# Minibinder mutations against a Eubacteriales glycosyl transferase

Target, a glycosyl transferase from Eubacteriales (possibly a single domain): MQIKLFHKSQKELANAINTVIDQYYNDEIDEVVLKRLIFSLVKNNESKVFKDKNFTTIIKQRCGKRRLELLEKIIINEDRRCDQ

Starting binder: SEMRAVEDMQFSLQSSIDEYLKSPTLRKLQSLISDYKYINRKLEALERKFPGNREVIHLGLFLNDLEPQIYQSKGEYEESEGITHIESLN

This is the structural model for those sequences.
């Protein structure tokens, strides 16, 4: 699956994140692909995703509660090695 | 079924959003927020009762699609009326 890695706006970024998450829940991509795409989107657009260790308001509002929870779990899972 | 009940409420909320957009009022906006909170509480119960259920997951995605519409409506209303505090969706 080919995605645009750099997004000019938080709205476009949120749409890309939501698309990837929806593809995962529709069994179009697996967890490995989901994580890879999410990490690429976040890494290449970090300032649009985070403000002071929190998701930006636009990302929170546009992703919505449940998609944001999955996004958060993916990001936290990357750090889970320190807790195990 | 409980899942159909949540789905019906979501369709009703979508209709209420559409109606609000045609003729915005503070009362209608407050109702959208209240209805959203109620539906979300019901859906959270289903998620606990049926963890990982595909139908429940898709109900969650549907509610997620309504959420930005309510946030946008709230922000636009606050700006146009000069109001700085309307009840949050949380």
């Amino acid at each position: 699956m080919q995605i645009k890695l750099f997004h000019k706006s938080q709205k476009e970024l949120a749409n890309a994140i939501n698309t990837v998450i929806d593809q995962y829940y529709n069994d179009e991509i697996d967890e490995v692909v989901l994580k890879r795409l999410i990490f690429s989107l976040v890494k290449n657009n970090e300032s649009k995703v985070f403000k002071d260790k929190n998701f930006t308001t636009i990302i929170k509002q546009r992703c919505g509660k449940r998609r944001l929870e999955l996004l958060e779990k993916i990001i936290i899972n990357e750090d889970r090695r320190c807790d195990q | 079924s409980e899942m159909r009940a949540v789905e019906d409420m979501q369709f009703s909320l979508q209709s209420s959003i559409d109606e609000y957009l045609k003729s915005p009022t503070l009362r209608k906006l407050q109702s959208l927020i209240s209805d959203y909170k109620y539906i979300n509480r019901k859906l959270e119960a289903l998620e606990r009762k049926f963890p990982g259920n595909r139908e429940v997951i898709h109900l969650g995605l549907f509610l997620n699609d309504l959420e930005p519409q309510i946030y946008q409506s709230k922000g636009e209303y606050e700006e146009s009326e000069g109001i700085t505090h309307i009840e949050s969706l949380n």

All structures and binding outcomes here are computational estimates, and none has been measured.

## Target Tyr25 and Arg66

Step 1 is Ile57Val, in binder helix 3, where isoleucine rests against target Tyr25. Against the target, the variant is predicted to perform far worse than the reference, for now the starting binder. Valine still touches Tyr25, but being one carbon shorter, it may cover the ring less well. Ile57 stays.

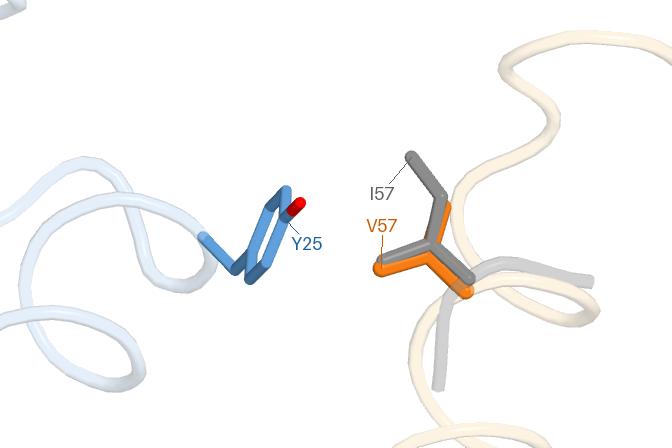
Ile57Val beside target Tyr25, with the old side chain gray, the new one orange and target residues blue. Each close-up shows one of several predicted models, with close polar atoms joined by dashes; the description keeps to bonds found in a majority of the models.

Step 2, Leu43Thr, replaces a helix 2 leucine that leans on target Arg66. With this mutation, the target is expected to be held more weakly. Threonine only grazes Arg66, while binder Asn64 loses its contacts with target Arg67 and binder Glu67 leaves target Gly64. Leucine's longer, nonpolar side chain probably supports the arginine better, and it is kept.

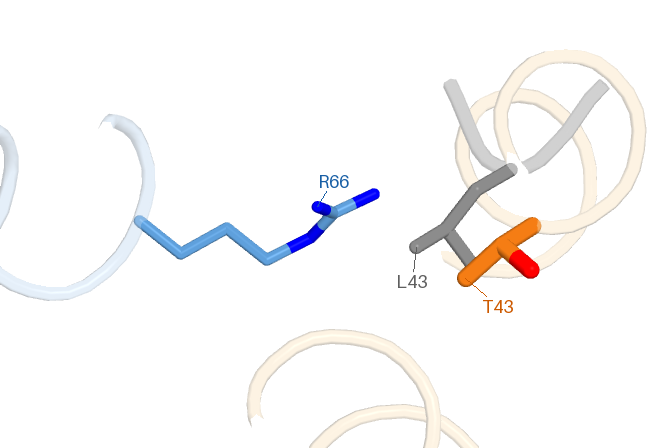
Leu43Thr beside target Arg66.

Step 3 is Asn64Asp, in helix 3. The asparagine sits against target Gly64, Arg66 and Arg67 and hydrogen-bonds to the backbone of both arginines. Note: the mutation is expected to strengthen the complex greatly. Aspartate keeps these contacts and adds a backbone hydrogen bond to target Lys65, while binder His58 gains a hydrogen bond to target Asn26. Lys65 begins a target helix, so the carboxylate likely caps its exposed backbone NH groups, helped by the surrounding positive charge. This variant becomes the reference.

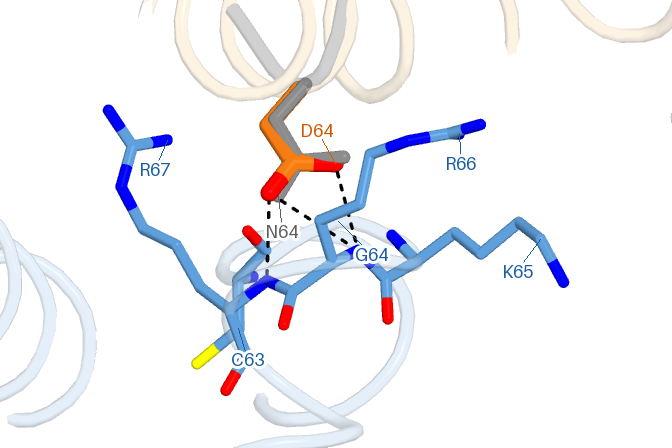
Asn64Asp beside target Cys63 through Arg67.

## The target's Gln61–Arg67 stretch

Step 4, Glu44Leu, changes the helix 2 glutamate that forms a salt bridge with target Lys65. The variant performs far worse than the reference in the prediction. Leucine merely brushes target Lys65 and Arg66, and binder Asn40 and Leu43 lose interactions with Arg66. Gains elsewhere, including a salt bridge from binder Asp64 to Arg66, apparently cannot replace the lysine's charge partner. Glu44 stays.

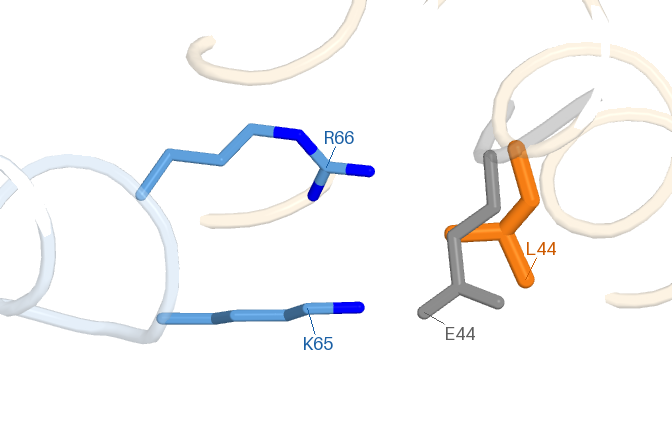
Glu44Leu beside target Lys65 and Arg66.

Step 5 is Tyr71Asn, further along helix 3, where the ring lies against target Gln61. Should it be adopted, the modelled hold on the target becomes much weaker. Asparagine makes no lasting target contact, and binder Arg54 and His58 lose their hydrogen bonds to target Tyr25 and Asn26. The large ring may steady the whole helix from this end, and it is retained.

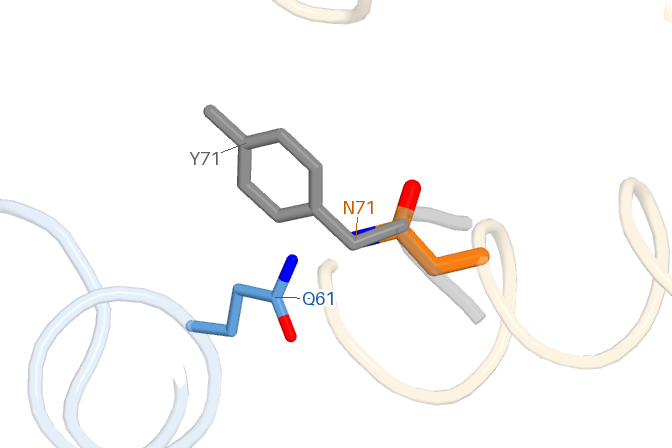
Tyr71Asn beside target Gln61.

Step 6, Asp64Glu, lengthens the binder side chain that hydrogen-bonds to the backbone of target Lys65, Arg66 and Arg67. The mutation is expected to weaken the complex severely. No reliable binding arrangement emerges, so there are no new contacts to read. The charge is unchanged, which suggests that the extra methylene pushes the carboxylate out of position. Asp64 stays.

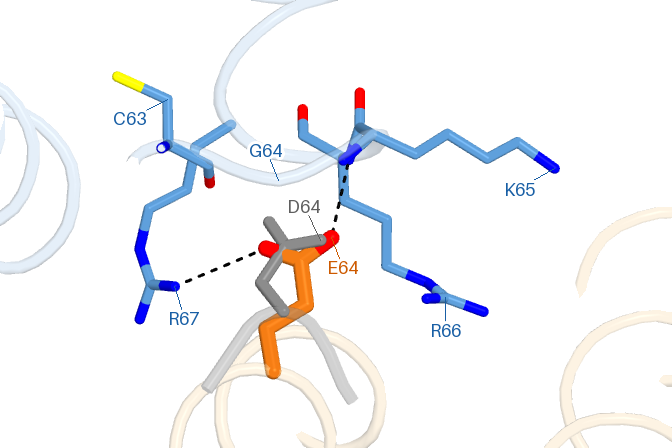
Asp64Glu beside target Cys63 through Arg67.

Step 7 is Glu47Arg, reversing the charge of a helix 2 residue that pairs with target Arg66. Against the target, the predicted performance is far below that of the reference. The new arginine finds a salt bridge with target Glu69 but lies against the like-charged Arg66. Binder Glu44 also switches its salt bridge from target Lys65 to Arg66. Repulsion and this rearrangement plausibly outweigh the new pairing, and the mutation is dropped.

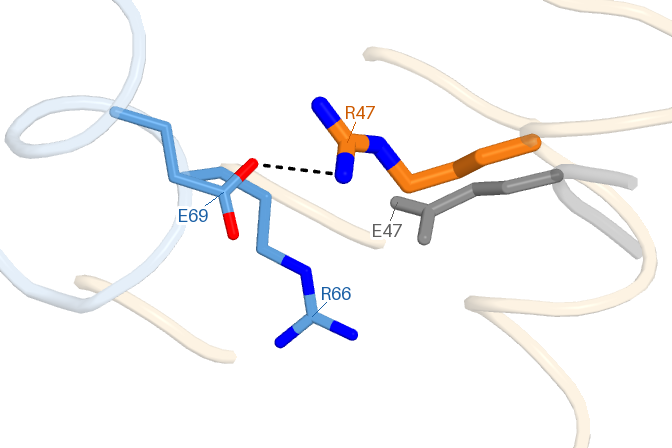
Glu47Arg beside target Arg66 and Glu69.

Step 8, Asp64Gln, puts a longer, neutral amide in place of the binder carboxylate at the target's Lys65–Arg67 backbone. With it, the target is predicted to be held far more weakly. Again the binder has no dependable placement. Asparagine and aspartate both dock, whereas glutamine and glutamate do not, so length seems to come first here and charge second. Asp64 is kept.

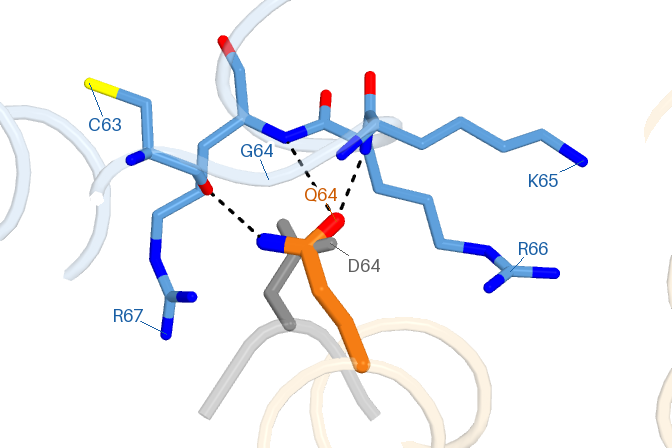
Asp64Gln beside target Cys63 through Arg67.

## Across binder helices 2 and 3

Step 9 is Ile57Gln, at the helix 3 contact with target Tyr25. Note: the mutation is expected to leave the complex about as strong as before. Glutamine still lies against the ring, and binder Arg54 and His58 add contacts with Tyr25, though binder Pro68 parts from target Arg62. Taken with the valine result, this suggests that reach matters more than a purely nonpolar side chain. With no clear gain, Ile57 stays.

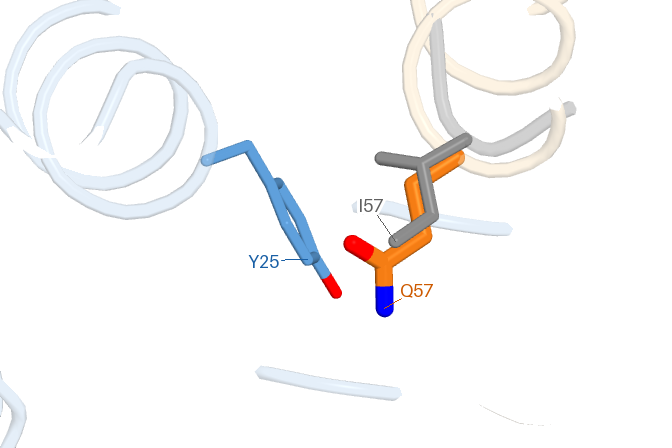
Ile57Gln beside target Tyr25.

Step 10, Tyr36Phe, removes the hydroxyl from a helix 2 residue that only skims target Lys65. The variant is computed to perform far worse than the reference. Phenylalanine has no persistent target contact, and the hydrogen bonds from binder Arg54 and His58 to target Tyr25 and Asn26 disappear. So faint an original contact does not readily explain the size of the loss. Tyr36 is retained.

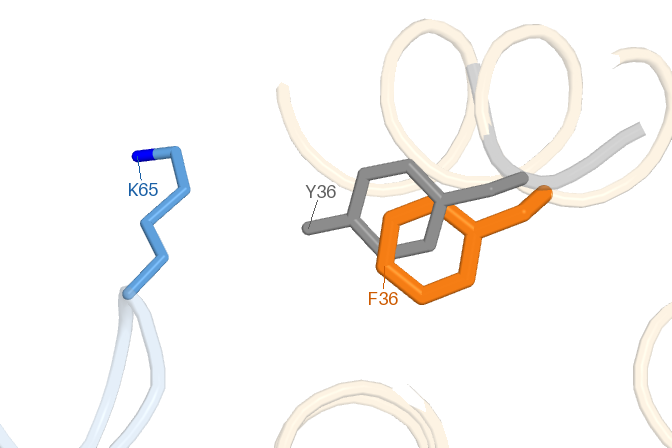
Tyr36Phe beside target Lys65.

Step 11 is Leu61Trp, in helix 3, where leucine nestles against both target Tyr25 and Arg67. Should it be adopted, the predicted grip on the target is much weaker. The variant has no trustworthy docked structure. The indole is probably too bulky for the space leucine occupies, and Leu61 stays.

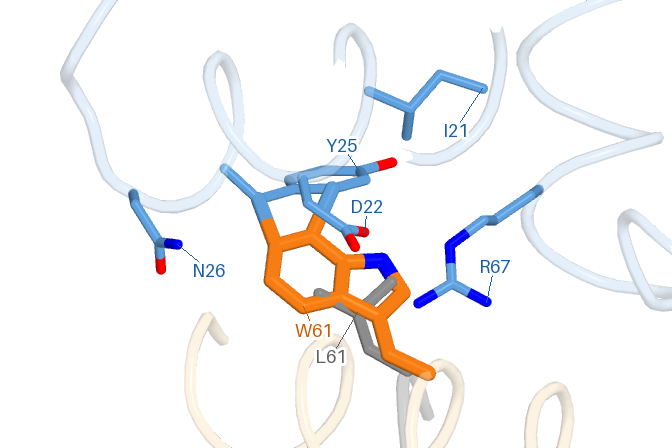
Leu61Trp beside target Ile21, Asp22, Tyr25, Asn26 and Arg67.

Step 12, Leu43Glu, places an acid where the helix 2 leucine supports target Arg66. The mutation is expected to weaken the complex greatly. Glutamate keeps the contact and forms a salt bridge with Arg66, as does binder Asp64. However, Asp64 stops nestling against target Arg67, and the hydrogen bonds to target Tyr25 and Asn26 are lost. As with threonine, a polar replacement seems to unsettle contacts that leucine maintains, so Leu43 is kept.

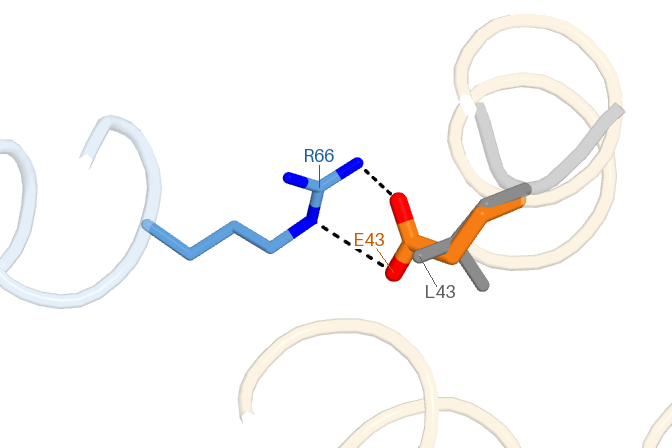
Leu43Glu beside target Arg66.

Step 13 is Glu47Gln, neutralizing the helix 2 residue that forms a salt bridge with target Arg66. Against the target, the variant is modelled as far worse than the reference. Glutamine touches and hydrogen-bonds to Arg66, while binder Glu67 and Pro68 lose contact with target Gly64 and Arg62. The cost may lie in that shift along helix 3 rather than in the missing charge alone. Glu47 stays.

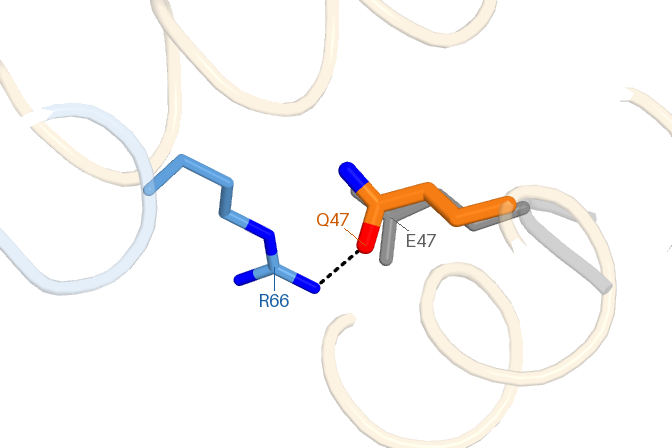
Glu47Gln beside target Arg66.

Step 14, Leu61Asn, makes the binder's contact with target Tyr25 and Arg67 smaller and polar. With this mutation, the target is expected to be held far more loosely. No credible bound arrangement is found. An amide is likely a poor substitute for leucine against an aromatic ring and an arginine's hydrocarbon stem. The reference is unchanged.

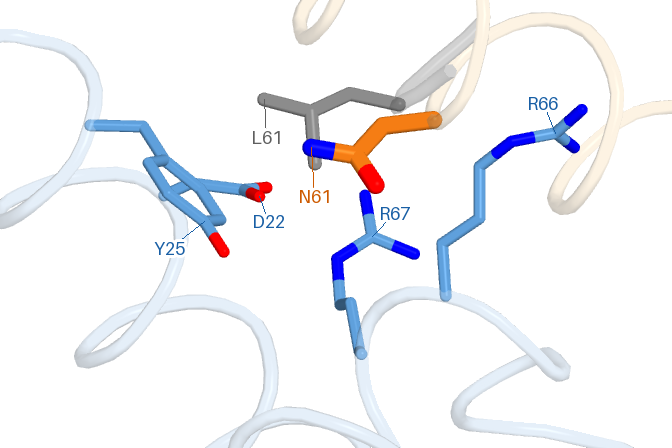
Leu61Asn beside target Asp22, Tyr25, Arg66 and Arg67.

Step 15 is His58Asp, in helix 3, where histidine hydrogen-bonds to target Asn26. Note: the mutation is expected to weaken the complex. Aspartate makes no consistent target contact, although binder Asp64 gains a salt bridge with target Arg67. The shorter side chain probably cannot reach Asn26, and His58 is retained.

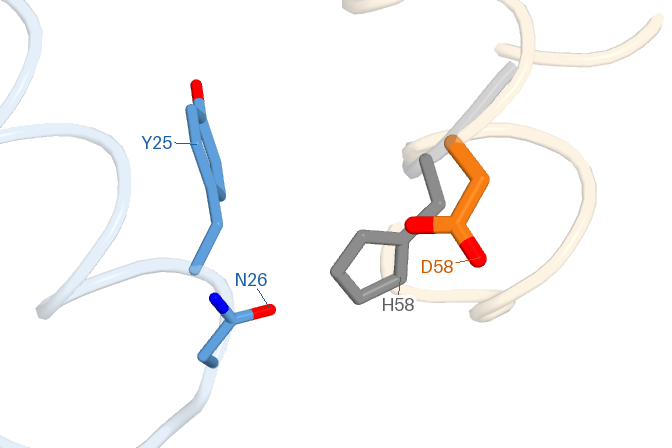
His58Asp beside target Tyr25 and Asn26.

## Around target Arg62, Arg66 and Arg67

Step 16, Pro68Ala, changes a proline within helix 3 that touches target Arg62. The variant is predicted to perform better than the reference. Alanine keeps the contact, and binder Asp64 gains a salt bridge with target Arg67. That bridge also appears in several poorer variants, so it is unlikely to be the whole reason. Alanine restores a backbone NH and may let the helix sit more comfortably. This variant becomes the reference.

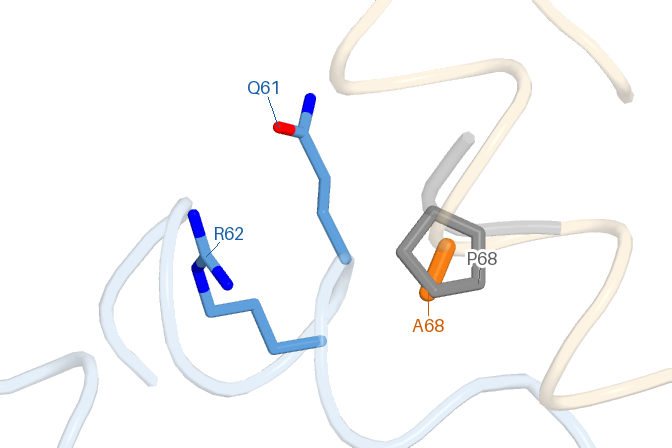
Pro68Ala beside target Gln61 and Arg62.

Step 17 repeats Glu47Gln, now with Ala68 present and binder Glu47 still paired with target Arg66. Should it be adopted, the target is expected to be held about equally tightly. A hydrogen bond replaces the salt bridge, and this time no contacts are lost elsewhere. Alanine may make helix 3 less sensitive to changes at position 47. Without a gain, the mutation is not carried forward.

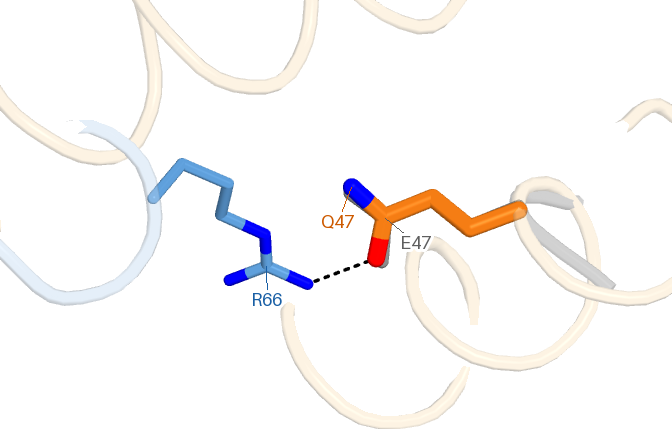
Glu47Gln in the Ala68 binder, beside target Arg66.

Step 18 is Leu61Ile, swapping the helix 3 leucine against target Tyr25 and Arg67 for its isomer. The mutation is expected to weaken the complex greatly. Isoleucine touches both residues, but binder Asp64 loses its side-chain contact and salt bridge with Arg67, and binder Glu67 leaves target Gly64. Branching nearer the backbone may displace Arg67, so shape appears to matter along with size and polarity. Leu61 stays.

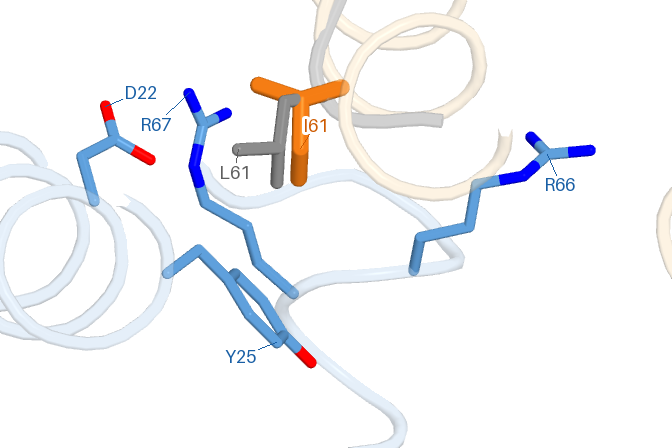
Leu61Ile beside target Asp22, Tyr25, Arg66 and Arg67.

Step 19, Glu47Ser, shortens and neutralizes the helix 2 partner of target Arg66. Against the target, the variant is predicted to perform on par with the reference. Serine makes no sustained target contact, and the rest of the interface holds. With Ala68 present, this salt bridge appears dispensable, though removing it brings no benefit. Glu47 is kept.

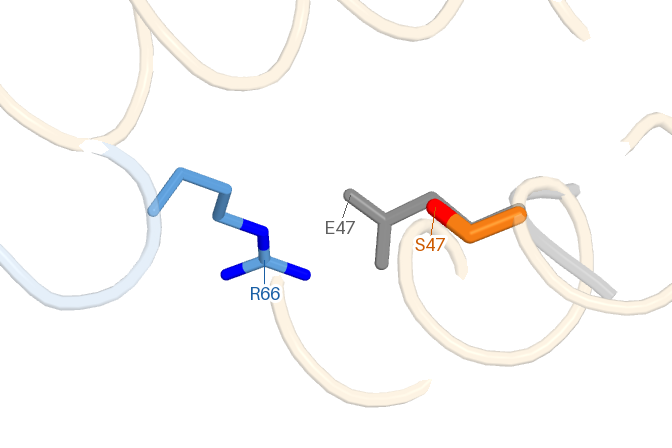
Glu47Ser beside target Arg66.

## What the target wants

The best design carries Asn64Asp and Pro68Ala. It is predicted to bind far better than the starting binder, with a confidently modelled interface.

Final binder: SEMRAVEDMQFSLQSSIDEYLKSPTLRKLQSLISDYKYINRKLEALERKFPGNREVIHLGLFLDDLEAQIYQSKGEYEESEGITHIESLN

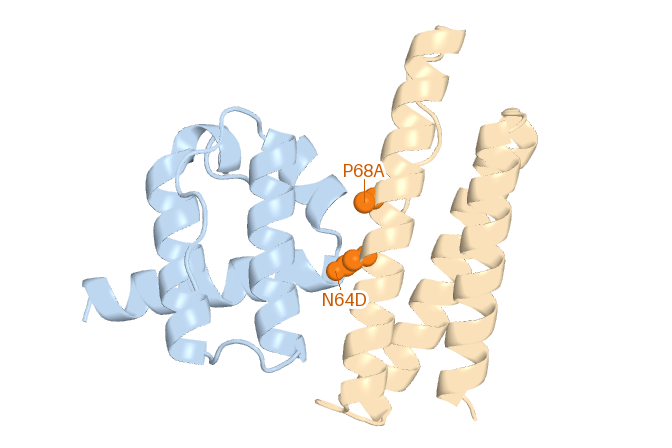
The final complex, with the target pale blue, the binder pale orange and the side chains that differ from the start shown as orange spheres.

The predictions favor a short carboxylate, Asp64, on the binder at the backbone of target Lys65–Arg67, with Leu61 nearby against target Tyr25 and Arg67. Both positions are exacting: longer side chains at 64 fare badly, as do bulky, polar or differently branched ones at 61.

Elsewhere on helix 3, they favor enough reach at 57 to cover target Tyr25 (isoleucine or glutamine), histidine at 58 for target Asn26, alanine over proline at 68, and tyrosine at 71 against target Gln61. Binder Arg54 and Asp65 pair with target Asp27 and Arg67, and binder Asn40 and Glu67 hydrogen-bond to target Arg66 and the Lys65 backbone, but these positions are untested.

On helix 2, the predictions favor nonpolar Leu43 against target Arg66, acidic Glu44 for target Lys65, and Tyr36 with its hydroxyl, for reasons that remain unclear. Position 47 accepts glutamine or serine once Ala68 is present, while a positive charge there, tried only with Pro68, is disfavored. They also argue against adding a salt bridge at the expense of the surrounding fit, as Leu43Glu and Glu47Arg each do.